Reshaping a minibinder against a Caenispirillum DUF4174 protein

The target is a DUF4174 domain-containing protein from Caenispirillum, possibly one domain of a longer chain.

Target sequence: MEQSFTEPYEGKYRLIVLFGPDEHDPRLTRQIDLLMAEEQALRERDVYIFIVGGPGAVKALGDGASGARLDPDSMRERFDVPADAFRIVIIGKDGTVKKTSDDPLAVSDIKALIDSMPMGAEEKRQRDGG

Its site spans helices, strands and loops, with nonpolar residues such as I32, M36, I49 and L61 among charged ones such as E23, E39, R43 and K59. The binder is a 63-residue minibinder that meets it with two helices.

Starting design, the first lead: MSEEKLAYTINWFLGLADFQMDAAIKAKKSKDPEIKKQLKKYEKKYKKTLKKFREFLKEELKK

Here is the predicted structure of the unmutated complex.
Amino acid sequence: MEQSFTEPYEGKYRLIVLFGPDEHDPRLTRQIDLLMAEEQALRERDVYIFIVGGPGAVKALGDGASGARLDPDSMRERFDVPADAFRIVIIGKDGTVKKTSDDPLAVSDIKALIDSMPMGAEEKRQRDGG
Amino acid sequence: MSEEKLAYTINWFLGLADFQMDAAIKAKKSKDPEIKKQLKKYEKKYKKTLKKFREFLKEELKK
Repeated sequence: MEQSFTEPYEGKYRLIVLFGPDEHDPRLTRQIDLLMAEEQALRERDVYIFIVGGPGAVKALGDGASGARLDPDSMRERFDVPADAFRIVIIGKDGTVKKTSDDPLAVSDIKALIDSMPMGAEEKRQRDGG
Repeated sequence: MSEEKLAYTINWFLGLADFQMDAAIKAKKSKDPEIKKQLKKYEKKYKKTLKKFREFLKEELKK
């Protein structure tokens, strides 16, 4: 049985996959800077971030070992991302893609998207209600 | 916090620091002037990440 890379995270974590032609691409670094300014909010929403910043190893926030097991060429093929492109892919806890963008996204938009998902809305109510 | 949430948070900081250090190393070795300009940025980010990580651990050890 072939398992997708999302399966270990399904039901538990949301995934943000970032692509850039290299680690220093301005769109990639801007997106990373935006996400890290809100890193606690992302952790509260159970987000893993995968960074595919060129031909080198995939980096992962939340589980460094998982990043080392992923092949960057396979990740680009899976999401149909050209080698010279920036892209952000947001995957819900159900393992399905919820958003794809060729431009950096504001973190407020990412948080709103997550909080609009069925599990995300329930989690927010529990955080707010204790 | 749960052991699972603790491990996740620790790996978040370690993964971020690893990414920032790798980016700094590549910026230092790069011949591209735009990329070389990123060295100080990533060094500063790396130090900030480690400071936040130490602060997180200090708070957890009080529990």

All structures and outcomes here come from computation, and none has been measured. Each trial alters the current lead, and residues belong to the binder unless called the target's.

Problem. Is W12->Y, in the first helix, predicted to improve or worsen binding?

Solution. It worsens it. Tryptophan lies against target E39, L42, R43, I49, L61 and G62, while tyrosine keeps only E39 and L61. Its ring probably fits this largely nonpolar patch less well.

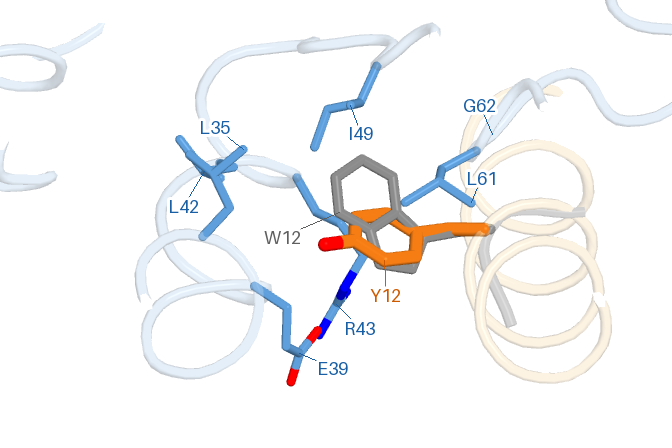
W12->Y near target E39, L42 and L61, with the old side chain gray, the new one orange and target residues blue. The close-ups each come from a single predicted structure, whose polar contacts are dashed; a bond that most other predictions lack is treated as absent in the text.

Problem. Should F19->M, further along that helix, go into affinity maturation?

Solution. No; it is predicted to undermine binding. Phenylalanine touches target E23, I32, I51 and K59, whereas methionine reaches only I51 and L61. The D18 salt bridge to target K59 also goes. A flexible chain seems a poor substitute for the broad ring.

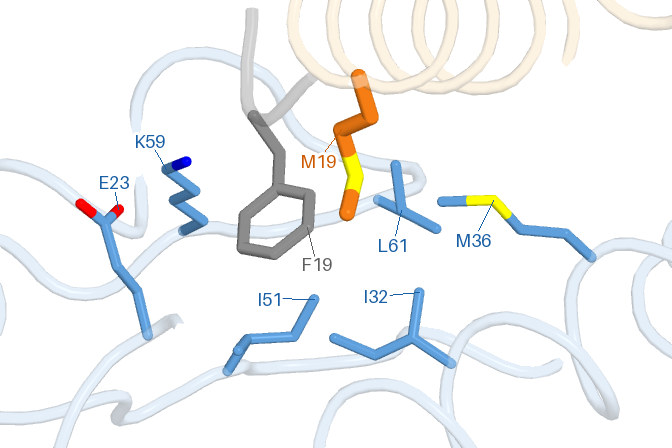
F19->M near target I32, I51 and L61.

Problem. Is predicted binding better after Y8->A, or not?

Solution. Not better; about unchanged. Tyrosine touches target Y13, R43, V47, Y48 and G62 and hydrogen-bonds to the V47 backbone. Alanine retains just Y48. New contacts, from W12 to target M36 and D22 to target K59, may compensate. The lead keeps Y8.

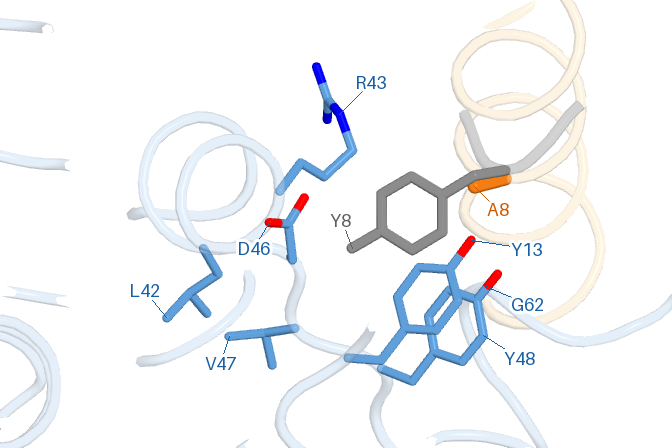
Y8->A near target R43, V47 and Y48.

Problem. What's the verdict on K26->Y + I35->F + K41->P, spread over both helices?

Solution. Unfavorable: weaker predicted binding. Salt bridges from K26 to target E23 and K41 to target D33 disappear, although both new rings touch target H24 and F35 adds target P26. Proline may also disturb the second helix, but no single mutation can be blamed.

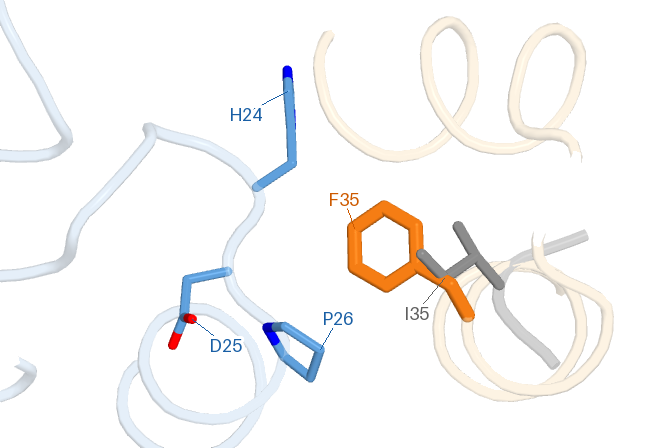
I35->F near target H24 and P26, with the old binder overlaid on the new pose.

Problem. Does L16->I + D18->N + A23->L improve or worsen modelled binding?

Solution. Neither; it looks neutral. Position 16 keeps target M36 and trades L61 for E39, while L23 rests against target E23 and H24. Uncharged N18 loses the salt bridge to target K59, but D22 forms one. These exchanges may cancel, and the lead stays.

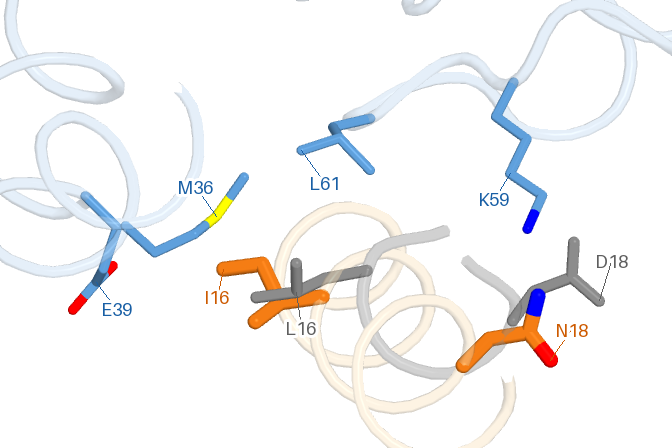
L16->I + D18->N near target M36, E39 and K59.

Problem. Should F19->Q go into affinity maturation?

Solution. No; it seems to weaken modelled binding. Glutamine only grazes target I32, I51 and K59. A polar amide is probably ill suited to covering isoleucines, and like methionine it lacks the ring's flat surface.

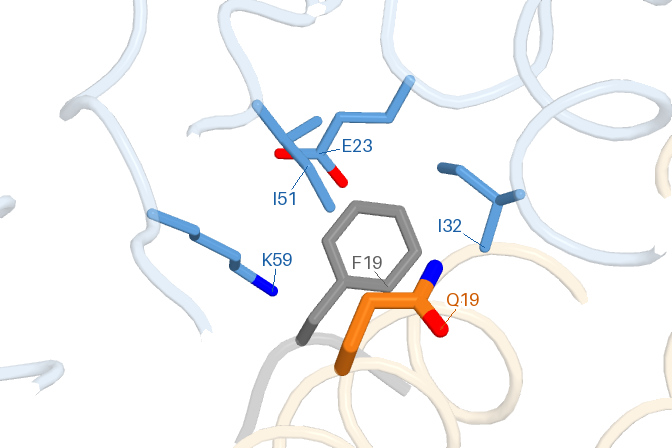
F19->Q near target I32, I51 and K59.

Problem. Is predicted binding better after W12->I, or not?

Solution. Better, yes, and this becomes the current lead. Isoleucine keeps target E39, L61 and G62, gives up L42, R43 and I49, and adds M36. Nearby, Y8 now touches target E39 and T9 hydrogen-bonds to it. Since tyrosine did worse, shrinking alone is no explanation; a compact aliphatic group may let the helix settle better.

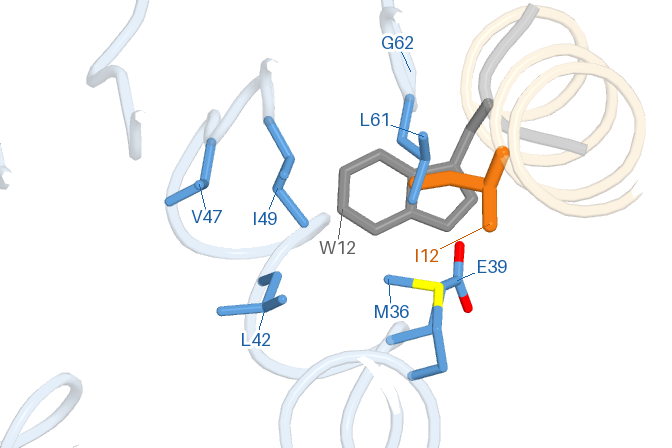
W12->I near target M36, E39 and L61.

Problem. What's the verdict on Y8->F?

Solution. Unfavorable: much weaker predicted binding. Removing the hydroxyl removes the hydrogen bond to the target V47 backbone, and T9 loses its bonds to target E39 and R43. Alanine was tolerated alongside W12, so the tyrosine may matter more once position 12 is smaller.

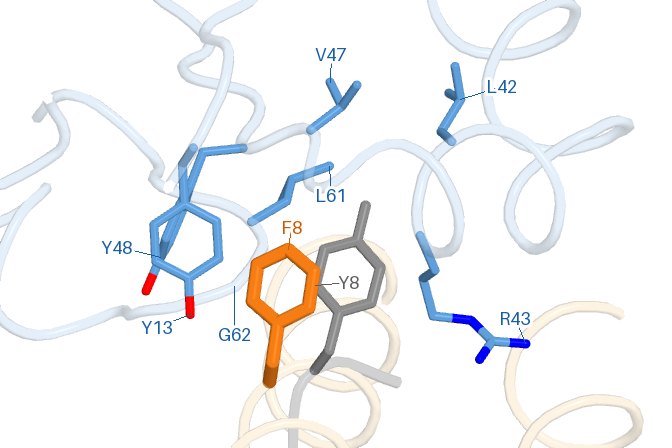
Y8->F near target R43, V47 and Y48.

Problem. Is N11->G expected to improve or worsen binding?

Solution. It worsens it. The backbone hydrogen bond to target G62 survives, but the asparagine's contacts with the target loop G62, D63 and G64 do not. Glycine may also loosen the first helix.

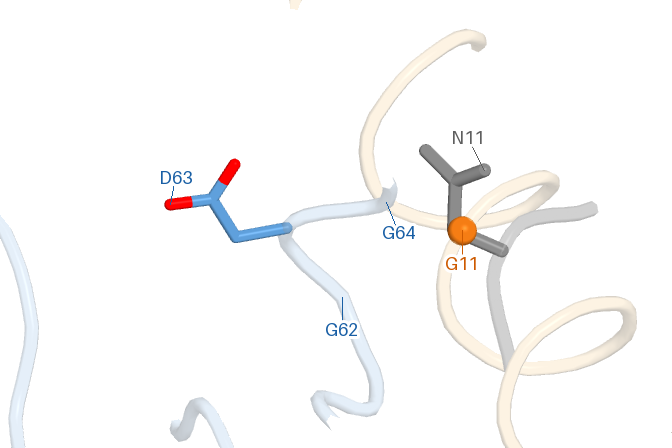
N11->G near target G62, D63 and G64.

Problem. Should F19->N + D22->Y + Y42->H go into affinity maturation?

Solution. No; predicted binding falls sharply, and the binder cannot be placed reliably. In the lead, F19 covers target I32 and I51, D22 touches target K59, and Y42 in the second helix hydrogen-bonds to target E23 and T29. Losing F19 is a plausible cause, though it is not isolated here.

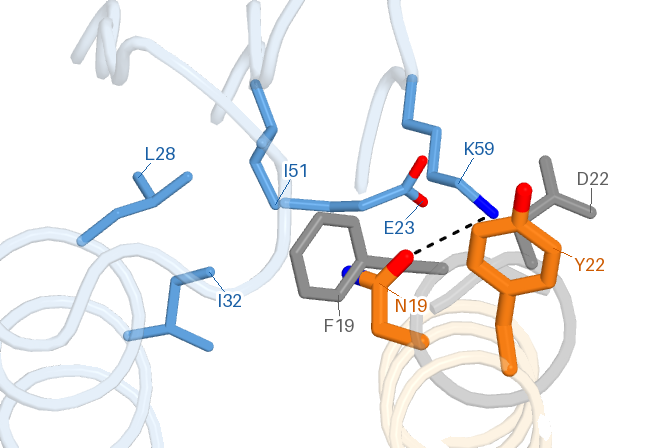
F19->N + D22->Y near target E23, I32, I51 and K59.

Problem. Is modelled binding better after K5->E + T9->S + I35->H, or not?

Solution. Not. It's worse. E5 still touches target R43, and S9 preserves the hydrogen bonds to target E39 and R43. H35 lets go of target H24, and Y42 loses its bond to target T29. The cost may lie in the second helix, but the mutations cannot be separated.

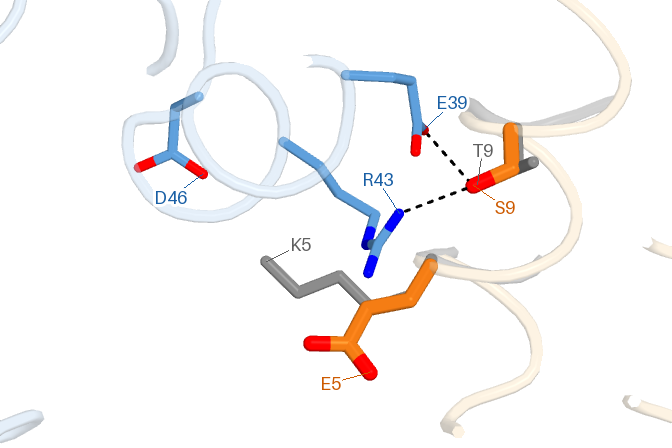
K5->E + T9->S near target E39, R43 and D46.

Problem. What's the verdict on D22->S?

Solution. Unfavorable: weaker predicted binding. Serine hydrogen-bonds to target E23 but leaves target K59, whose positive charge probably suits aspartate better. Farther off, the bonds from T9 to target E39 and N11 to target G62 are lost.

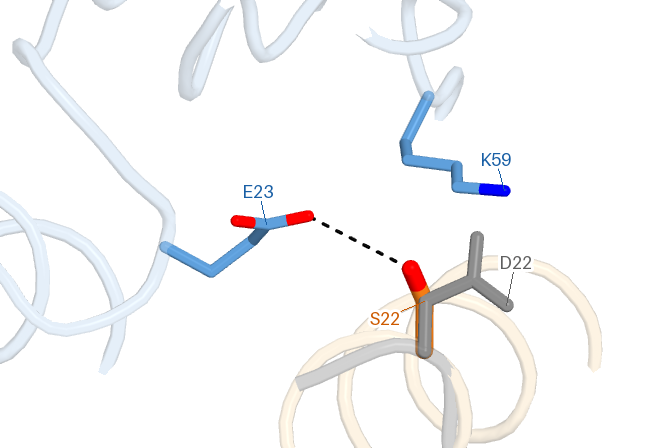
D22->S near target E23 and K59.

Problem. Does K5->R, near the binder's N-terminus, improve or worsen predicted binding?

Solution. It worsens it. Lysine lies along target R43, whereas arginine puts its positive charge close to that residue's own, probably causing repulsion. Y8, T9 and I12 all lose their hold on target E39.

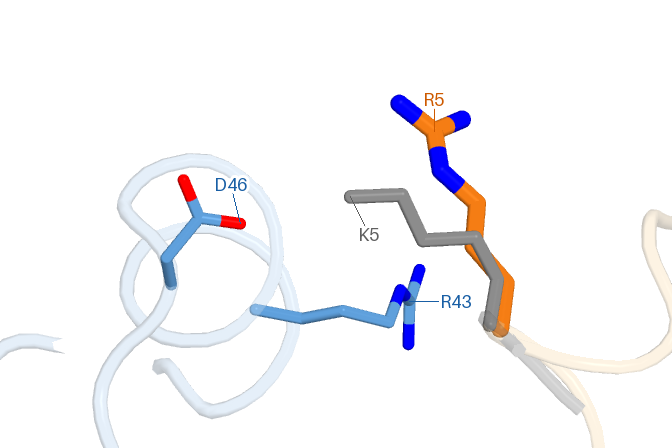
K5->R near target R43 and D46.

Problem. Should Y8->L go into affinity maturation?

Solution. No; predicted binding suffers badly. Leucine touches target Y13, D46, Y48 and G62 but leaves E39, R43 and V47. Like phenylalanine, it cannot bond to the target V47 backbone, suggesting that nonpolar bulk alone is insufficient in this lead.

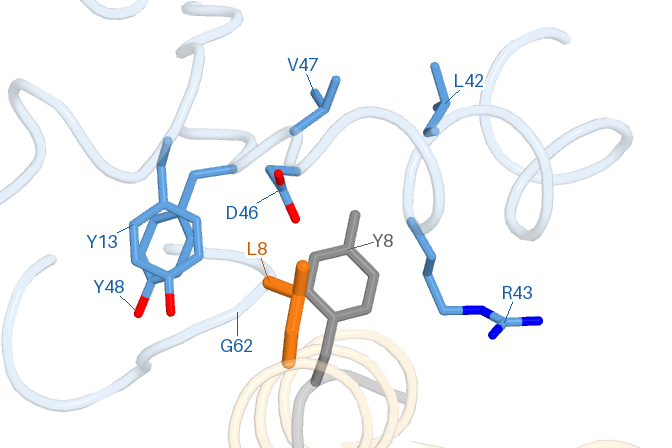
Y8->L near target Y13, V47 and Y48.

Problem. Is predicted binding better after K5->R + Y8->F + D18->P, or not?

Solution. Not. It's far worse, with no trustworthy binding arrangement. The first two mutations each hurt alone. Proline additionally removes the aspartate that pairs with target K59 and may kink the first helix.

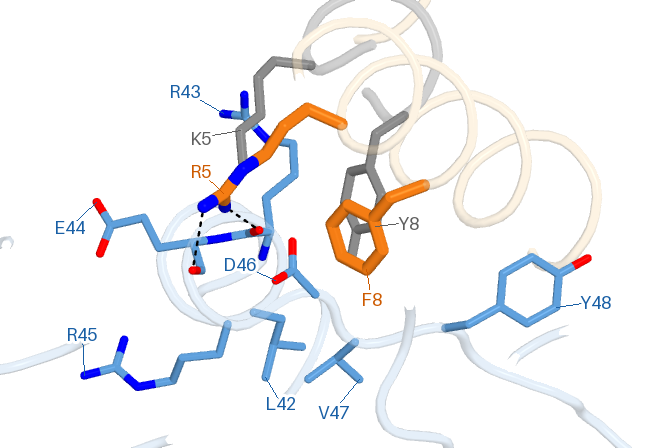
K5->R + Y8->F near target R43, D46 and V47.

Problem. What's the verdict on Y8->F + T9->N + L16->Y?

Solution. Favorable: much stronger predicted binding, and all three enter the current lead. The binder shifts on the target. Where L16 touched only target M36, Y16 spreads over M36, E39, I49 and L61. F8 sits against target Y13, R43, D46, V47 and Y48, while N9 keeps the hydrogen bond to target R43 but not E39. I12 and F13 also meet target R43.

The larger ring at 16 may support a pose that no longer needs the hydroxyl at 8. Still, Y8->F hurt alone and its partners were never tried singly, so the credit belongs to the combination.

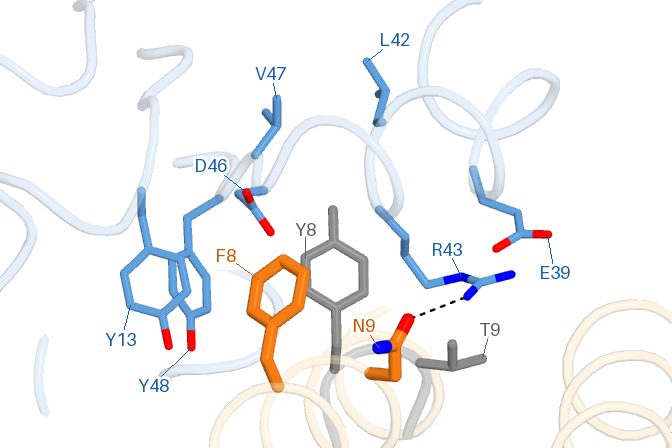
Y8->F + T9->N near target Y13, R43 and Y48.

Problem. Is F56->L, late in the second helix, expected to improve or worsen binding?

Solution. It worsens it greatly. Phenylalanine only brushes target R43, and leucine makes no lasting target contact, so the interface contacts do not explain the drop. The ring may help brace the binder's helices against each other.

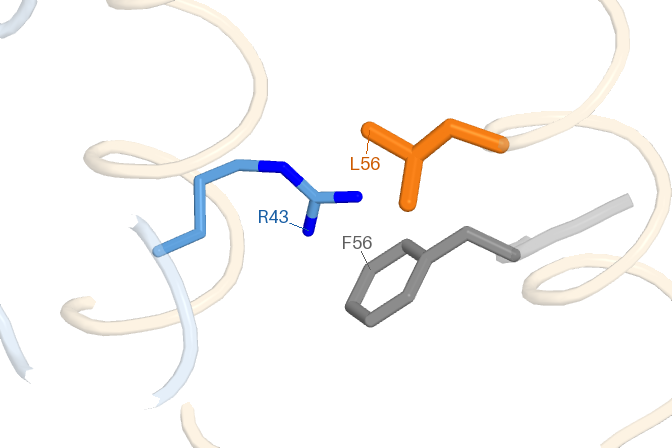
F56->L near target R43.

The best design overall carries Y8->F + T9->N + W12->I + L16->Y. It is predicted to bind far better than the start, with a confidently modelled interface.

Final design: MSEEKLAFNINIFLGYADFQMDAAIKAKKSKDPEIKKQLKKYEKKYKKTLKKFREFLKEELKK

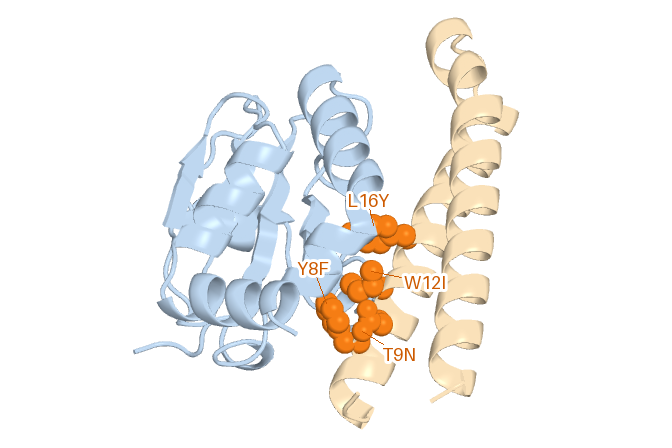
The whole final complex, with the target pale blue, the binder pale orange and side chains that differ from the start as orange spheres.

Against this target, the predictions favor a first helix that lays rings along the nonpolar surface: F19 over target I32 and I51, and Y16 over target M36, I49 and L61. Position 12 does best with compact isoleucine. Position 8, near target V47 and Y48, depends on its neighbors: with I12 it prefers tyrosine, unless phenylalanine arrives together with N9 and Y16.

Around this core, the favored design has a hydrogen-bonding side chain at 9 for target R43, asparagine at 11 beside target G62, and lysines at 5, 26, 41 and 52 facing target D46, E23, D33 and E39. The predictions support keeping D22 and F56, and argue against flexible or polar replacements at 19, tyrosine at 12, glycine at 11 and arginine at 5. Helical prolines, tried only in combinations, also accompany weaker predicted binding.